The target was nuclear transport factor 2 from Neoheterodontei, possibly just one domain of the protein.

Target sequence: MNPEFQSIGEAFVRHYYQLYDEGNKDALMHLYHDSALLTFEGDQKQGKPAIVEKHKSVAVKTAHAITRADCHPMMNGGILVAVLGQLKTEGEEKALGYTHTFVIQPEAATFFIVNEIFQLALHNF

Starting nanobody, numbered sequentially along the chain: QVQLQESGGGLVQAGGSLRLSCAASGGISSLYAMAWFRQAPGKAREFAAGIQGVLRTLDYEDSVKGRFTISRDNAKNTMYLQMNSLKPEDTAVYYCAASSRYFRGTLTREENYDYWGKGTQVTVSS

A model of the two together, with the target as the first chain:
């Protein structure tokens, strides 16, 4: 198990949101493993091109605030990253709660996303 | 009660452009999805373009990607479809649809939309 899992996971998420919130979604592609799987608000995409296309389909400027990023080492050397946060979108006054989960795997001296789940904390009462 | 009214349809030559509008009365939450479906003569109604209100996530049917642009003005409760480089194959009745709740998943399934307009005809001549 990686002994630096918390610091690595936190640094990864900060970098991810920097790229995302800058609007340069094409730069996200280099963060993904070829066989990565994304579930984005219940919509599932597999592979770098489809995943990046999904993120590019978000047509509003975002600002992700990280409330907590908890990380666990995995037996295979991967890192589970669980983010709880609030998301602001351009043109909306209220922030929305979200959860964002990553599994990142070491390869060639860096880490790549192999699994990703994003959900807004919304419910139909 | 929510009512959807399409406008902007008509006759246009191939290569031309049209802009469809869908005005929603009765209030549609900015959280809810809206979409355009179309039905060509003799075919089933199919998804053309959609927008999720929360993140304004866009989706397009493959044959219209790069030519059609969906947008939404939540303050006016109006959705638009800009159709460029029109082809005879785009000839159809275009329907505006909206959900009555927040939902997750793909925008392409008709069962997720509870409100429907009566449709507007788009005819593209060669």
């Amino acid at each position: 198990m990686n002994p630096e899992f918390q610091s690595i996971g936190e640094a990864f998420v900060r970098h991810y949101y920097q790229l995302y919130d800058e609007g340069n979604k094409d730069a996200l592609m280099h963060l993904y493993h070829d066989s990565a799987l994304l579930t984005f608000e219940g919509d599932q995409k597999q592979g770098k091109p489809a995943i990046v296309e999904k993120h590019k389909s978000v047509a509003v400027k975002t600002a992700h605030a990280i409330t907590r990023a908890d990380c666990h080492p995995m037996m295979n050397g991967g890192i589970l990253v669980a983010v709880l946060g609030q998301l602001k979108t351009e043109g909306e006054e209220k922030a929305l709660g979200y959860t964002h989960t990553f599994v990142i795997q070491p390869e060639a001296a860096t880490f790549f996303i192999v699994n990703e789940i994003f959900q807004l904390a919304l419910h139909n009462f | 009660q929510v009512q959807l009214q399409e406008s902007g349809g008509g006759l246009v030559q191939a290569g031309g452009s049209l802009r469809l509008s869908c005005a929603a009365s009765g209030g549609i939450s900015s959280l809810y999805a809206m979409a355009w479906f179309r039905q060509a003569p003799g075919k089933a109604r199919e998804f053309a373009a959609g927008i999720q209100g929360v993140l304004r996530t866009l989706d397009y049917e493959d044959s219209v990607k790069g030519r059609f642009t969906i947008s939404r003005d939540n303050a006016k409760n109006t959705m638009y479809l800009q159709m460029n480089s029109l082809k005879p194959e785009d000839t159809a009745v275009y329907y505006c649809a909206a959900s009555s709740r927040y939902f997750r998943g793909t925008l392409t399934r008709e069962e997720n939309y509870d409100y429907w307009g009566k449709g507007t005809q788009v005819t593209v001549s060669s």

Every structure and every effect described here was predicted by computer, and nothing was measured in a lab.

## Step 1: V54L and Y102A

Together, V54L in CDR2 and Y102A in CDR3 were expected to hurt. V54 had rested against the target's L120 and L122, whereas leucine kept only L122. Y102 had hydrogen-bonded to the target's E41, leaned on L122 and made a backbone hydrogen bond to N124, but alanine merely grazed N124. The binder's R104 also lost its bond to the L122 backbone. Removing the tyrosine looked like the greater cost, although the mutations were not tested separately.

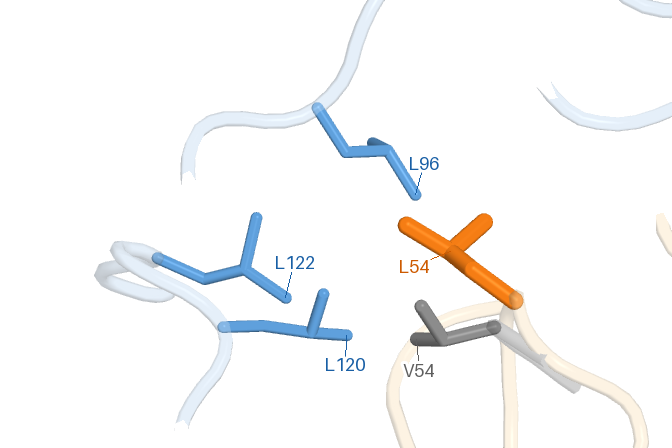
V54L near the target's L96, L120 and L122, with the old side chain in gray, the new one in orange and target residues in blue. Throughout, dashed lines are the polar contacts of just the one model drawn; the discussion ignores those that don't recur across predictions.

## Step 2: G105L

The calculation strongly disfavored G105L in CDR3. Glycine had formed a backbone-to-backbone hydrogen bond with the target's E41, a residue that leucine hardly reached, and the binder's R104 lost its bond to the backbone of target L122. Glycine fits tight spaces and adopts unusual backbone angles, so a side chain here probably disturbed the loop's approach.

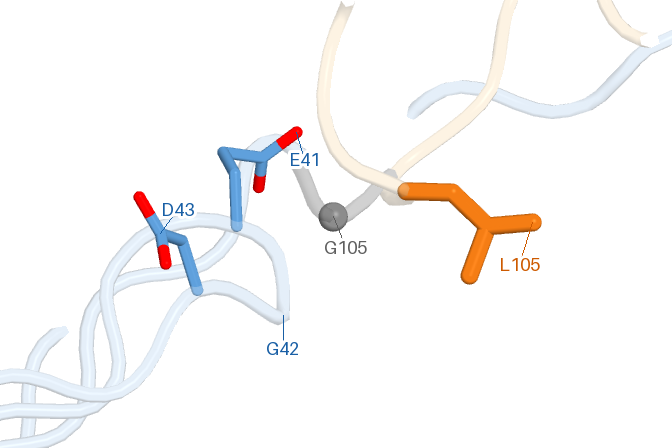
G105L beside the target's E41, G42 and D43.

## Step 3: L58Y and R101S

Combining L58Y in CDR2 with R101S in CDR3 was expected to make little difference. Tyrosine preserved leucine's backbone hydrogen bond to the target's S57 and its contact with A59, and added packing against S57. Serine gave up most of arginine's contact with target N124. Either both changes were minor or they offset each other. The starting design remained the running best.

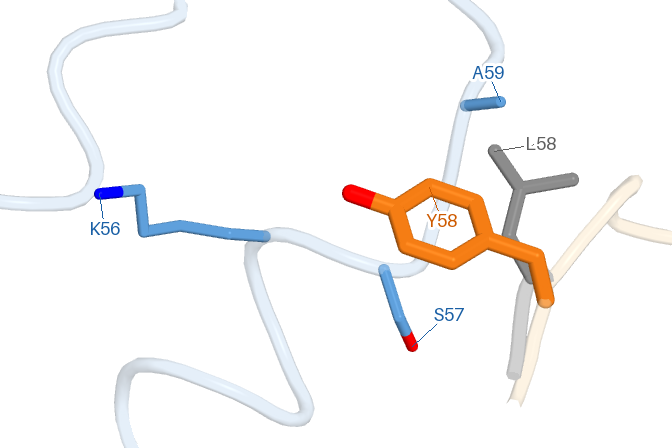
L58Y with the target's K56, S57 and A59.

## Step 4: V54R and T106G

The pairing of V54R in CDR2 and T106G in CDR3 was favored by the calculation. Valine had lain against the target's L120 and L122. Arginine instead hydrogen-bonded to T89 and the K94 backbone while lying along E92 and L96. Its long carbon chain and polar tip seemed well suited to this mixed surface. Position 106 made no lasting contact before or after, and the binder's T57 stopped packing against target S57. Both mutations were carried into the new running best.

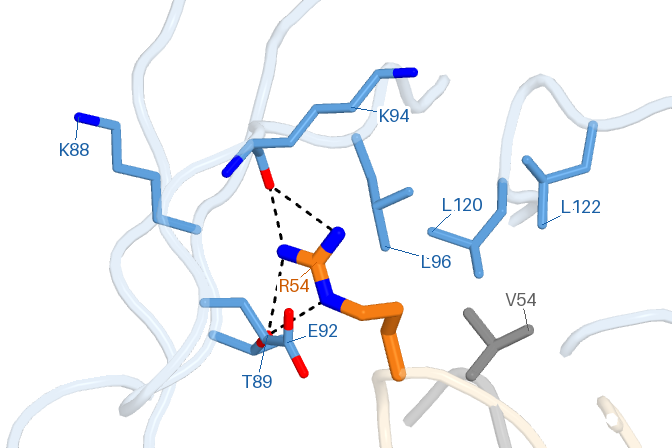
V54R among the target's T89, E92, K94, L96, L120 and L122.

## Step 5: T57I

T57I, in CDR2, was expected to help. Threonine had only brushed the target's F40, K54, S57 and V58, while isoleucine settled against F40, which the binder's L55 no longer packed against. Isoleucine keeps threonine's branched shape but is larger and entirely nonpolar, probably making it a better partner for the aromatic ring. The mutation joined V54R and T106G in the running best.

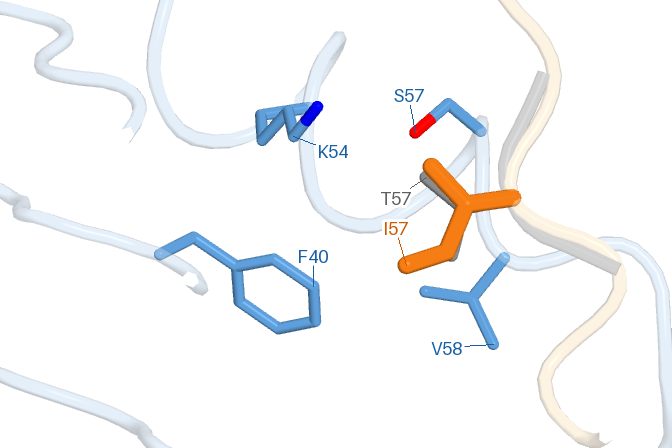
T57I near the target's F40, K54, S57 and V58.

## Step 6: L55F

L55F in CDR2 was heavily disfavored by the calculation. Leucine had contacted the target's V58 and L120 and shared a backbone hydrogen bond with A59. Phenylalanine kept all of this and also reached F40, L87, T89 and F118, but the binder's R104 lost its bond to the backbone of target L122. The ring may have been too bulky for this largely hydrophobic patch, since touching more of it brought no predicted benefit.

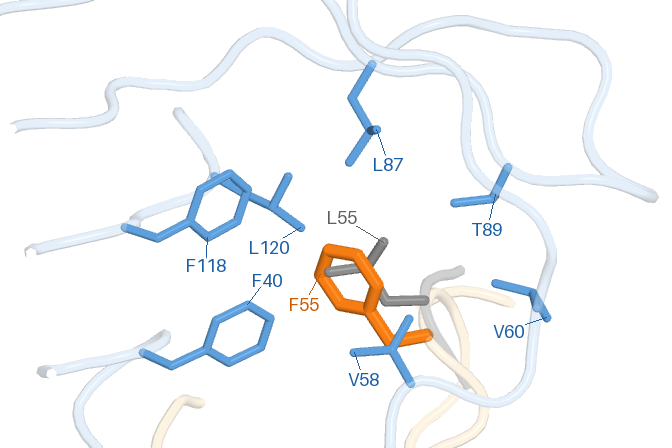
L55F among the target's F40, V58, L87, T89, F118 and L120.

## Step 7: R56S

The calculation was essentially indifferent to R56S in CDR2. Serine retained the backbone hydrogen bond with the target's A59 but dropped arginine's packing against A59 and V60. That suggested the long, charged side chain was dispensable. With no gain, the running best kept R56.

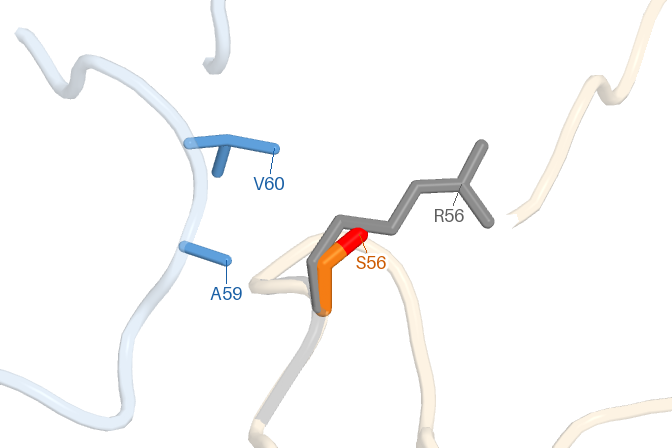
R56S beside the target's A59 and V60.

## Step 8: R101K and N112L

Two CDR3 mutations, R101K and N112L, were together expected neither to help nor to hurt. Lysine, also long and positive, lay against the target's N124 as arginine had. Position 112 stayed clear of the target with either residue. The interface seemed little altered, and neither mutation was kept.

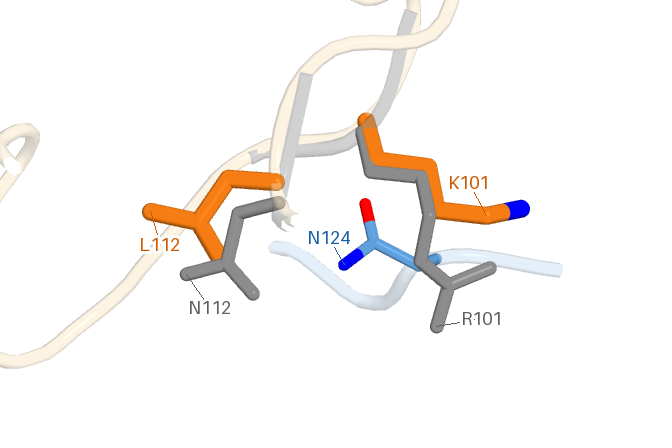
R101K and N112L, shown with the target's N124.

## Step 9: R56I

R56I in CDR2 was expected to hurt badly. Isoleucine held the backbone bond to the target's A59 and still touched V60, but no longer packed against A59. Nearby, the binder's R54 lost its links to target T89, E92 and the K94 backbone, while the binder's L55 regained target F40. Since serine had been tolerated, losing arginine was an unlikely explanation. Branching close to the backbone may instead have shifted the loop.

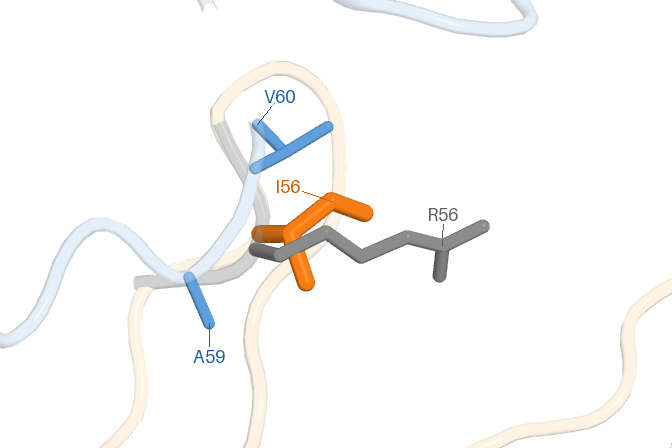
R56I with the target's A59 and V60.

## Step 10: L58F

The calculation came down firmly against L58F in CDR2. Like the earlier tyrosine, phenylalanine kept the backbone bond to the target's S57 and packed against both S57 and A59. The binder's L55 and I57 picked up target F40 and V58, respectively, but its R54 came away from T89, E92 and K94. That loss may explain the contrast with tyrosine, which had been tried alongside R101S and before R54 was present.

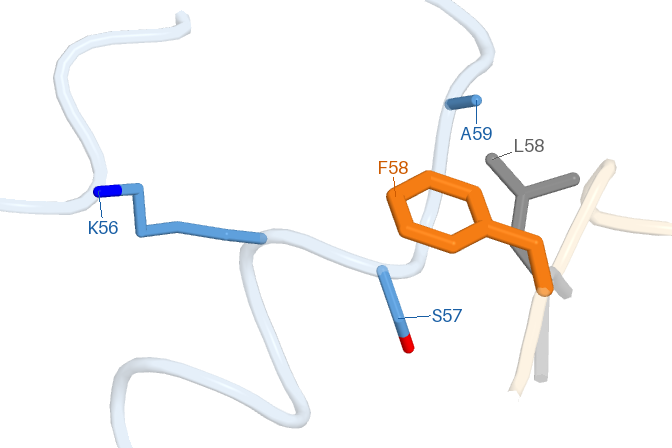
L58F near the target's K56, S57 and A59.

## Step 11: R54V

R54V, a return to the original CDR2 residue, was disfavored by the calculation. Arginine's hydrogen bonds and packing gave way to glancing contacts with the target's T89, L96, L120 and L122. The binder's L55 traded target V58 and its A59 backbone bond for F40, and the binder's R104 gained target Q119 but lost its L122 bond. Because G106 stayed in place, this step showed that R54 contributed in its own right.

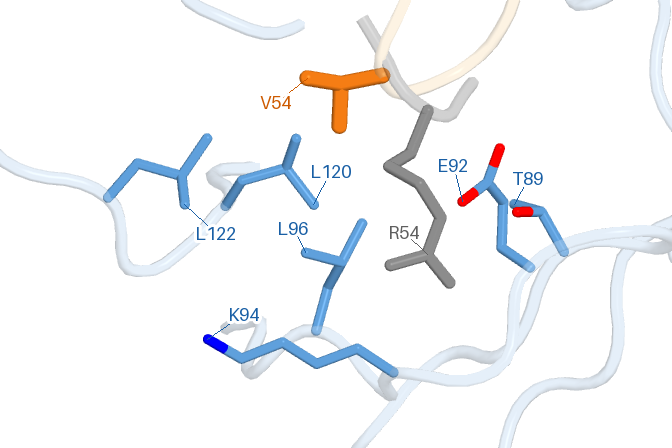
R54V among the target's T89, E92, K94, L96, L120 and L122.

## Step 12: R56N

R56N in CDR2 was expected to hurt. Asparagine kept the backbone bond and packing with the target's A59 but lost V60, and the binder's L55 regained target F40. Over in CDR3, R104 lost its salt bridge to target E41 and its bonds to the L120 and L122 backbones. Those losses probably mattered more, as serine had shed V60 without penalty. The local contacts did not explain why asparagine affected the other loop.

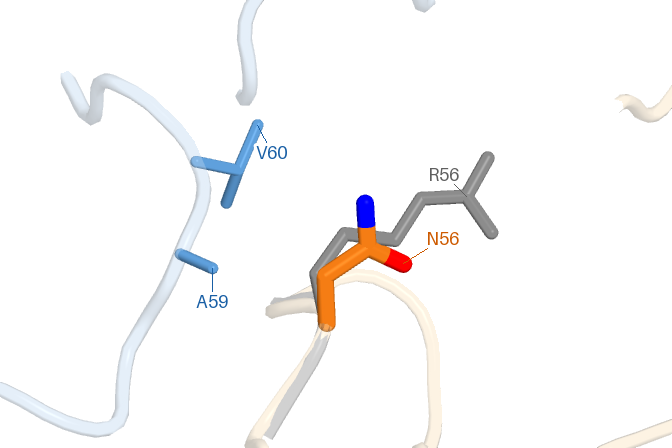
R56N next to the target's A59 and V60.

## Step 13: Y102R and R104E

The CDR3 pair Y102R and R104E was strongly disfavored by the calculation. R104 had formed a salt bridge with the target's E41 and hydrogen-bonded to the L120 and L122 backbones. Glutamate, likely repelled by E41, only skimmed G42. R102 took over the salt bridge and the L122 backbone bond and touched target F125, but lacked tyrosine's bond to N124.

The binder's Y32, L55 and G105 gained contacts with target F125, F40 and G42, respectively, while its R54 lost T89, E92 and K94. Moving the positive charge apparently could not replace the original arrangement.

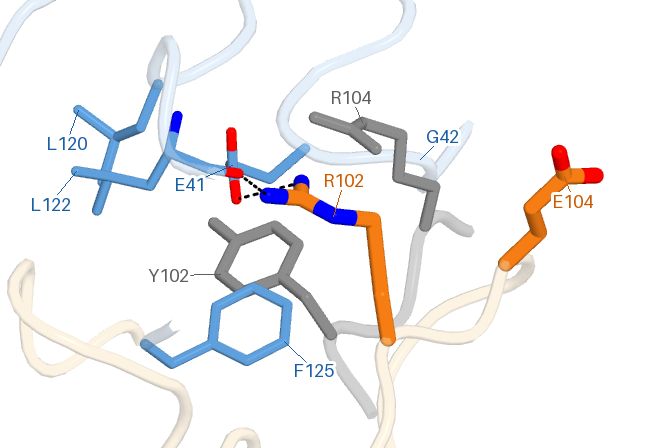
Y102R and R104E near the target's E41, G42, L120, L122 and F125, with the old binder laid onto the new pose.

## Step 14: R101V and G105S

R101V with G105S, both in CDR3, was expected to hurt considerably. Valine lost arginine's contact with the target's N124, and serine lost glycine's backbone bond to E41, although the binder's L55 regained target F40. Position 101 had tolerated changes in earlier pairs, whereas G105L alone had been costly. Suspicion therefore fell on replacing the glycine, though this step could not separate the two.

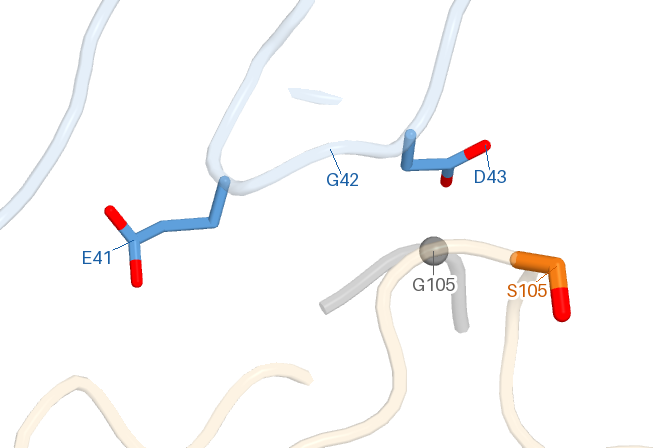
G105S beside the target's E41, G42 and D43.

## Step 15: L58Q and R101N

The calculation sharply disfavored L58Q in CDR2 combined with R101N in CDR3. Glutamine kept leucine's backbone bond to the target's S57 and its contact with A59, while asparagine lost target N124. The binder's L55 and G105 gained contacts with target F40 and G42, respectively, but its R54 again let go of T89, E92 and K94. The resemblance to L58F hinted that position 58 influenced how CDR2 sat, although R101N may have contributed.

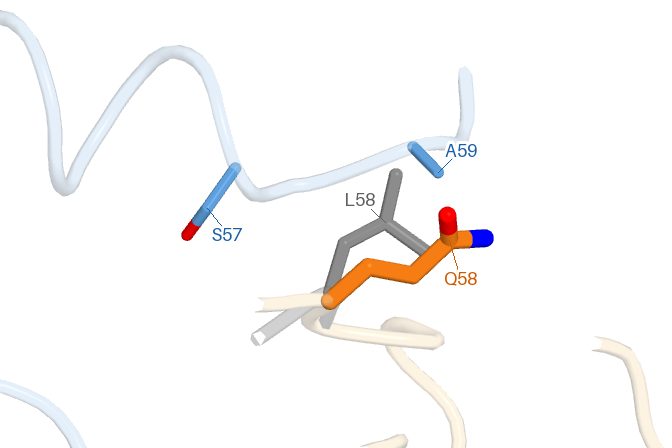
L58Q with the target's S57 and A59.

## The final design

The best design overall was the one reached in step 5, carrying V54R, T57I and T106G. The calculation favored it greatly over the start, and its interface was predicted with confidence.

Final sequence: QVQLQESGGGLVQAGGSLRLSCAASGGISSLYAMAWFRQAPGKAREFAAGIQGRLRILDYEDSVKGRFTISRDNAKNTMYLQMNSLKPEDTAVYYCAASSRYFRGGLTREENYDYWGKGTQVTVSS

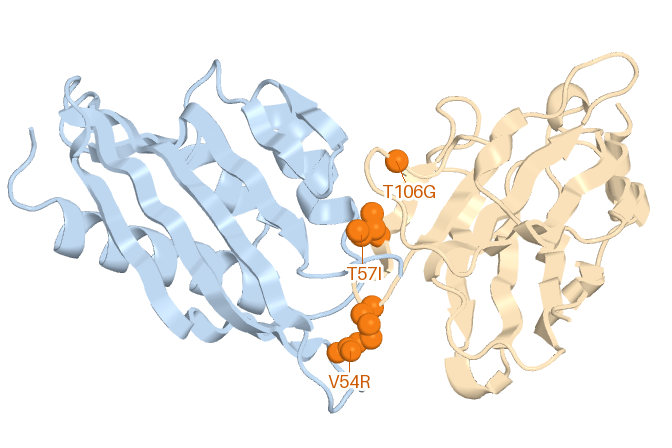
The whole final complex, with the target in pale blue, the binder in pale orange and side chains that differ from the start as orange spheres.

## What this target wants from a binder

In CDR2, the predictions favored arginine at 54, reaching the target's T89, E92 and K94, leucine at 55 against V58 and L120, and nonpolar isoleucine at 57 against F40. Binder positions 55, 56 and 58 made backbone bonds to target A59 or S57, yet their side chains still mattered: arginine or serine suited 56, and leucine was the safest choice at 58.

In CDR3, the predictions favored keeping Y102, R104 and G105 around the target's E41, with R104 also bonding to the L120 and L122 backbones. Binder position 101 accepted lysine or serine in paired mutations. Framework K65 formed a salt bridge with target E53 but was never varied, and G106 was never tested alone.

The changes to avoid were phenylalanine at binder position 55 or 58, isoleucine or asparagine at 56, a side chain at 105, and probably a negative charge at 104. Extra contacts did not rescue designs that loosened the hold of the binder's R54 or R104, so the predictions favored keeping both loops seated over simply touching more of the target.